The target is a SarA/Rot family transcriptional regulator from Mammaliicoccus sciuri, possibly just one domain of it.

Target sequence: MIEHKNELLKFNYLNFQVKKILKKNYALNIYHLKILKFINDNQKRKKFTALDFKEVLRINQTMLTHVISYLHDLNYYKKERLKQDERKITLIVETRHKMKISQLINQIELDFKSNLNEISTHVNSNYCIDYAIEVNSMIS

Starting minibinder: GRDEDEDEDEEEDEEEEKLYAGKNLRNYLRLSPGESNAERIAFIDEEIAEYEALAAAGVTARFYRQSVRAYRRMRRFFERRLAAEQ

Every structure and binding outcome here is a prediction from modeled target–binder complexes, and none is measured.

The first step puts tryptophan in place of the binder's Leu31, aspartate in place of Tyr51 and lysine in place of Phe63. The starting design has no reliable docking position, so the old residues have no known partners. Carrying these mutations, the modeled complex appears less stable than the start. It stays unplaced, leaving no contacts to explain why.

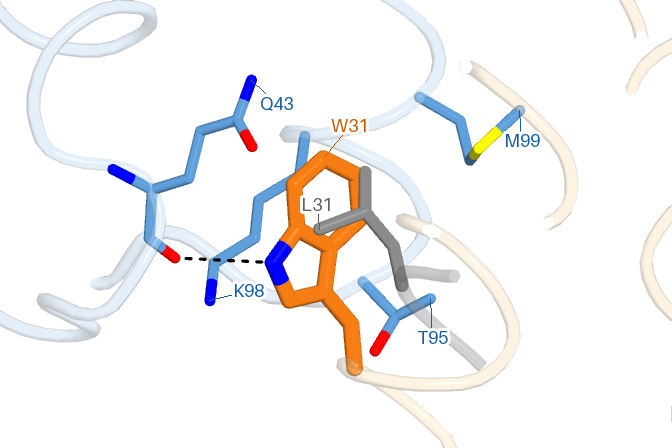
Tryptophan in place of Leu31 with target Gln43, Thr95, Lys98 and Met99; the old side chain is gray, the new one orange and the target's residues blue. The close-ups each come from a single predicted structure, whose polar contacts are dashed; the discussion ignores those that don't recur across predictions.

Next comes glutamine in place of Glu47, in the starting binder's second helix, again without known partners. This weakens predicted affinity. The mutation removes a negative charge, but with no settled pose the cause is unclear.

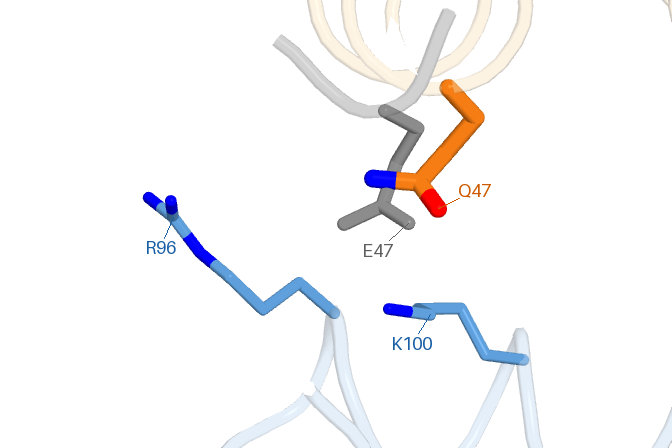
Glutamine in place of Glu47, with target Arg96 and Lys100.

Step three tries phenylalanine in place of Leu31 and isoleucine in place of Phe63, neither yet tied to a target residue. Engineered into the start, the pair loosens predicted binding. Docking remains uncertain, and the two effects cannot be separated.

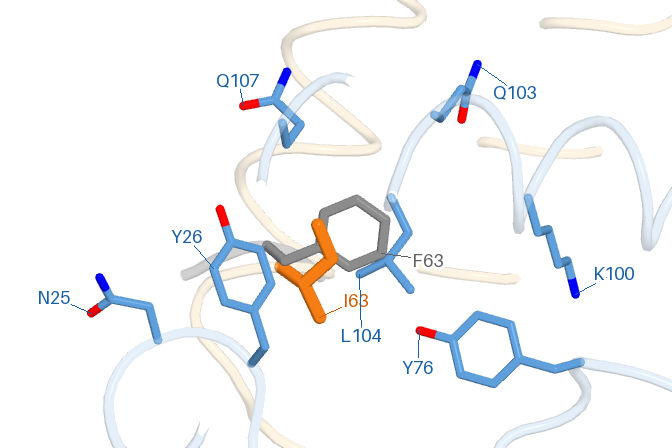
Isoleucine in place of Phe63, with target Tyr26, Lys100, Leu104 and Gln107.

Step four puts phenylalanine in place of Tyr20, a first-helix residue with no established contact. Adding it should make binding far tighter, and this becomes the best design so far. The binder now docks convincingly, with Phe20 against the target's Gln107. Only a hydroxyl has gone, so perhaps that polar group is costly to bury here.

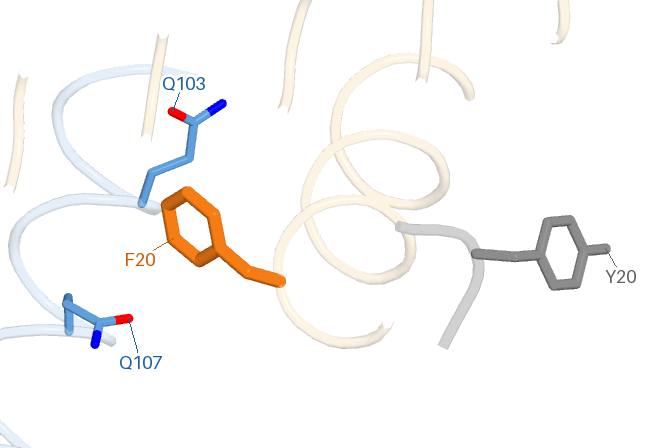
Phenylalanine in place of Tyr20, with target Gln103 and Gln107.

Step five has glycine in place of Arg30, leucine in place of Phe43 and alanine in place of Val59. Arg30 grazes target Gln43, Phe43 lies against target Arg96 and Met99, and Val59 meets target Leu74. The modeled complex appears far less stable than the best design so far, and loses its defined pose. All three side chains shrink, so lost packing is plausible, though glycine may also destabilize the first helix.

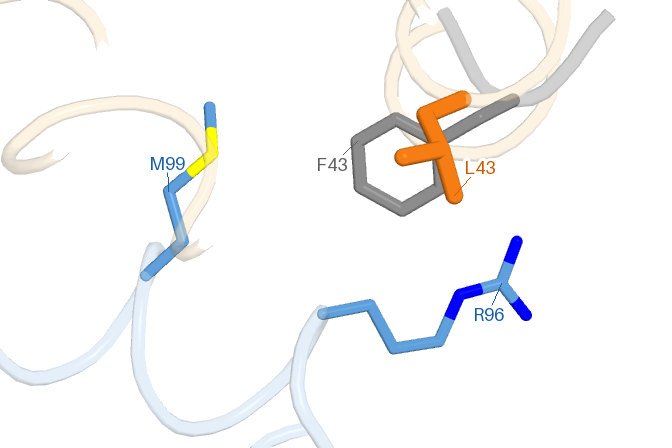
Leucine in place of Phe43, with target Arg96 and Met99.

Then comes tyrosine in place of Asn24, which hydrogen-bonds to target Gln103, with serine in place of Ala61, which nestles against target Asn25 and Tyr26. The pair sharply weakens predicted affinity, and no dependable pose remains. Either the bulky ring or serine's added hydroxyl could be responsible.

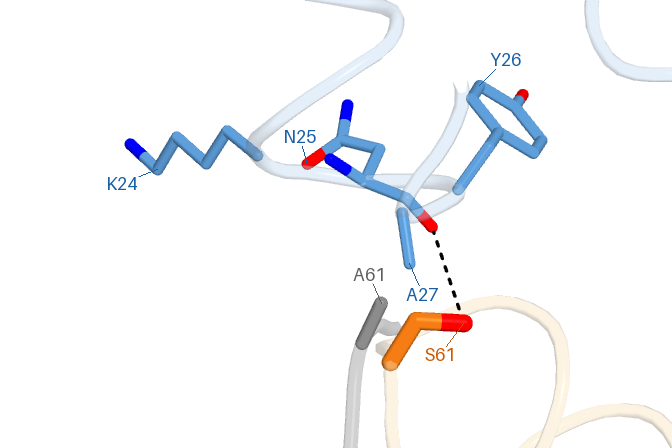
Serine in place of Ala61, with target Lys24, Asn25, Tyr26 and Ala27.

Step seven tests isoleucine in place of Ala61 alone, at that same contact with target Asn25 and Tyr26. The mutation greatly loosens predicted binding and leaves the binder unplaced. A branched side chain probably needs more room than this spot at the start of the third helix offers.

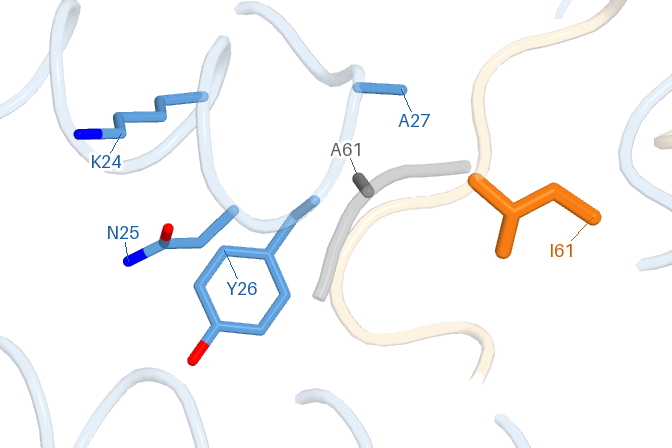
Isoleucine in place of Ala61, with target Lys24, Asn25, Tyr26 and Ala27.

Step eight puts glycine in place of Asp3, near the binder's N-terminus and without a lasting target contact. Adding it should make binding about the same. Glycine finds no partner either, as suits a position outside the interface, and the mutation is not kept.

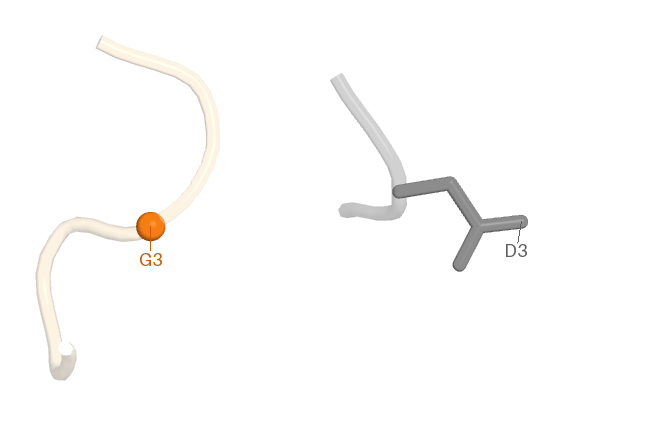
Glycine in place of Asp3, with no target residue close enough to draw.

Step nine combines glutamine in place of Glu47 with serine in place of Ala61. Glu47 now forms salt bridges with target Arg96 and Lys100, while Ala61 still meets target Asn25 and Tyr26. Carrying both, the modeled complex appears far less stable, with no clear pose. Neutral glutamine cannot form those bridges and also scored worse alone in step two, but serine may contribute.

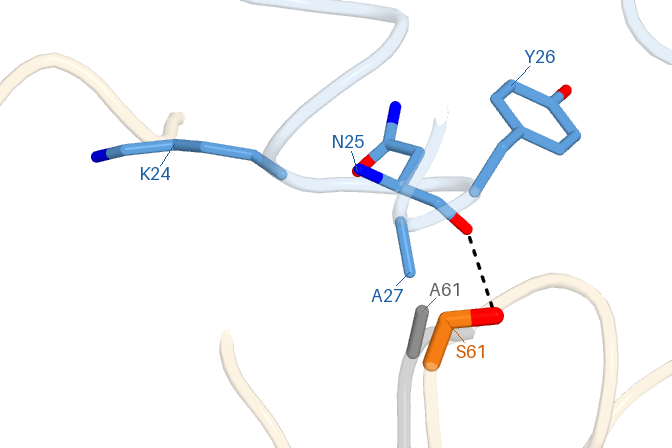
Serine in place of Ala61, beside target Asn25 and Tyr26.

Step ten brings glutamine in place of Asn24, alanine in place of Pro33 and arginine in place of Gln66. Asn24 bonds to target Gln103, Pro33 has no regular partner, and Gln66 brushes target Gln107. The set improves predicted affinity and is carried forward. Gln24 rests on target Met99, Ala33 stays free, and Arg66 still only brushes Gln107. The binder's Phe20 gains packing and a backbone hydrogen bond with target Gln103. Closer seating of the first helix may help, though no mutation is isolated.

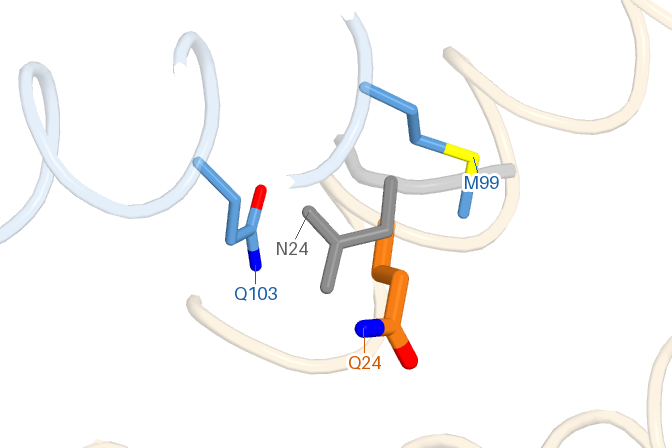
Glutamine in place of Asn24, with target Met99 and Gln103.

Next are serine in place of Phe20, serine in place of Lys23 and valine in place of Glu50. On the target, Phe20 covers Gln103 and Gln107, Lys23 skims Gln103, Asn106 and Leu110, and Glu50 bonds to Asn75 and bridges to Arg96 and Lys100. Together these greatly loosen predicted binding. The binder shifts, neither serine holds a contact, and Val50 meets target Leu74. Losing both aromatic packing and charge pairing is a likely cause.

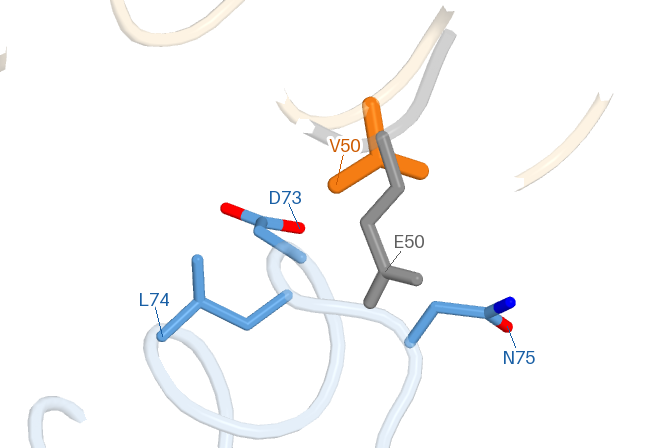
Valine in place of Glu50, with target Asp73, Leu74 and Asn75.

Step twelve puts glutamine in place of Glu35, in a loop, and alanine in place of Glu79, in the third helix. Neither glutamate steadily touches the target. Adding the pair should make binding far tighter, giving a new best design so far. The new residues make no lasting contact either, but the pose moves. Phe20 reaches target Asn106, while Lys23 and Gln24 hydrogen-bond to target Asn126 and Ser102, respectively. Phe20's backbone bond and Glu50's bridge to target Lys100 are lost. The effect seems indirect, perhaps through reduced negative charge or altered folding.

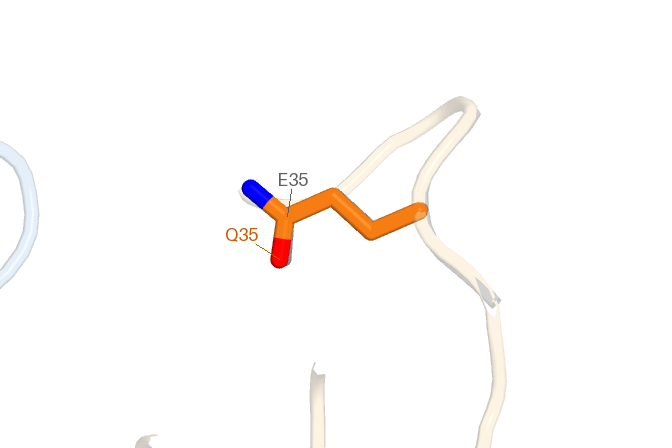
Glutamine in place of Glu35, with no target residue close enough to draw.

Step thirteen tries tryptophan in place of Tyr28, aspartate in place of Glu50 and valine in place of Thr60. Tyr28 lies on target Thr95 and Met99, Glu50 now just grazes target Arg96, and Thr60 touches target Tyr26. The modeled complex appears far less stable. Trp28 keeps only Met99, Val60 loses contact, and Asp50 bridges to target Arg96 and Lys100. The pose shifts and the first helix loses its three recently gained contacts, which the new bridges apparently cannot offset.

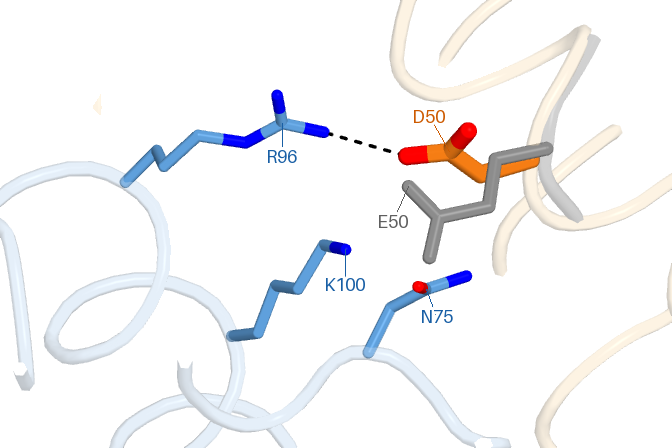
Aspartate in place of Glu50, with target Asn75, Arg96 and Lys100.

Then come valine in place of Phe20, histidine in place of Lys23 and tyrosine in place of Phe63. On the target, Phe20 spans Gln103, Asn106 and Gln107, Lys23 bonds to Asn126, and Phe63 sits among Tyr26, Lys100, Gln103, Leu104 and Gln107. The trio sharply weakens predicted affinity. In a shifted pose, Val20 keeps only Gln107 and His23 moves to target Leu110. Tyr63 hydrogen-bonds to the target's backbone at Asn25 and Leu104 but leaves Lys100 and Gln103. Reduced packing may outweigh the new bonds.

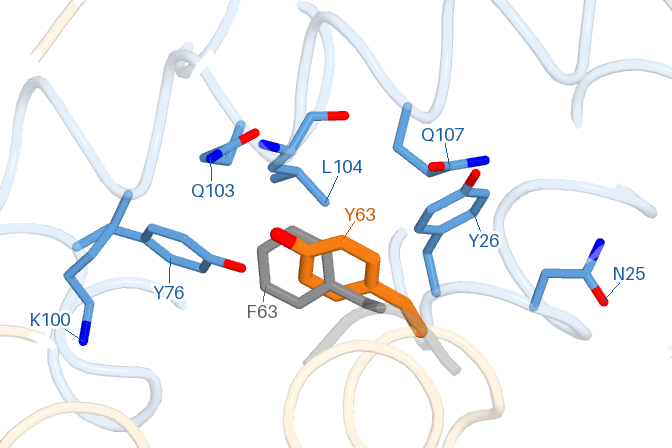
Tyrosine in place of Phe63, with target Asn25, Tyr26, Leu104 and Gln107.

Step fifteen puts tyrosine in place of Arg66, which now leans on target Gln107. The mutation roughly preserves predicted binding and is not kept. Tyr66 holds no contact, and the binder shifts, losing target Asn126 and Ser102 as hydrogen-bond partners. Possibly compensating, Phe20 gains a backbone bond to target Gln107 and Lys23 settles against target Asn106 and Leu110.

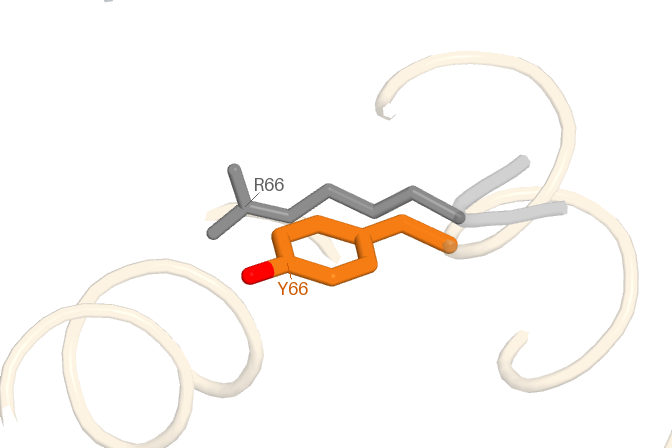
Tyrosine in place of Arg66, with no target residue close enough to draw.

Step sixteen pairs tyrosine in place of Glu47, now only grazing target Arg96, with asparagine in place of Ser67, which hydrogen-bonds to target Gln103 and Gln107. Adding them should make binding far weaker. No reliable pose survives. Asparagine may be too large for serine's spot, though the change at 47 could matter as much.

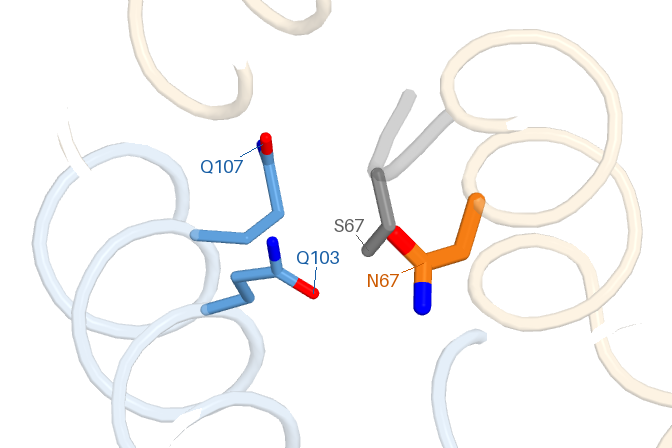
Asparagine in place of Ser67, with target Gln103 and Gln107.

Step seventeen tries histidine in place of Arg66, again at the contact with target Gln107. The modeled complex appears far less stable. His66 has no steady partner, and the binder shifts, losing its bonds to target Asn126 and Ser102. Tyrosine gives up the same contacts at no clear cost, so those losses alone do not explain the result.

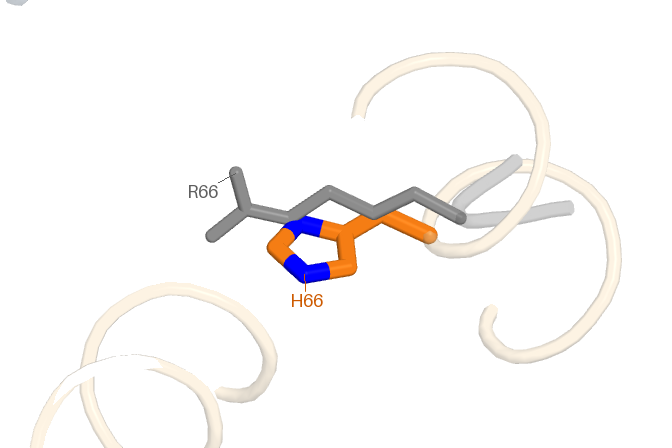
Histidine in place of Arg66, with no target residue close enough to draw.

The best design overall comes from step twelve. It carries Phe20, Gln24, Ala33, Gln35, Arg66 and Ala79, and is predicted to bind far more tightly than the start.

Final sequence: GRDEDEDEDEEEDEEEEKLFAGKQLRNYLRLSAGQSNAERIAFIDEEIAEYEALAAAGVTARFYRRSVRAYRRMRRFFARRLAAEQ

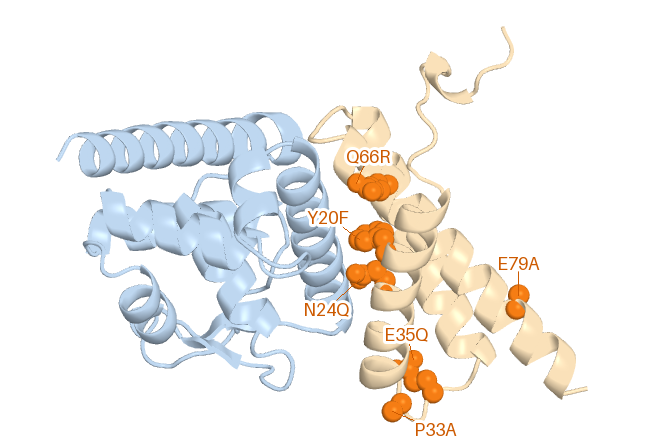
The final complex, with the target pale blue, the binder pale orange and side chains that differ from the start as orange spheres.

The predictions favor a binder that covers the target's helix from Thr95 to Asp111. Binder positions 20 and 63 suit phenylalanine, flanking target Gln103 and Gln107, with the clearest evidence at 20. Target Met99 gathers a largely hydrophobic cluster of the binder's Tyr28, Leu31, Phe43, Tyr71 and Met74.

Polar side chains complete the modeled interface. Taking binder residue first, Ser67 bonds to Gln103 and Gln107, Gln24 to Ser102, Lys23 to Asn126, Arg30 to Gln43 and Tyr64 to Lys100, while Arg62 pairs with Asp111. Most of these are not tested individually.

In the binder, the predictions favor keeping 61 small, retaining Glu47, and using arginine or tyrosine rather than histidine at 66. Be wary of shrinking the aromatic residues, or of accepting new salt bridges and hydrogen bonds at the expense of the first helix's contacts.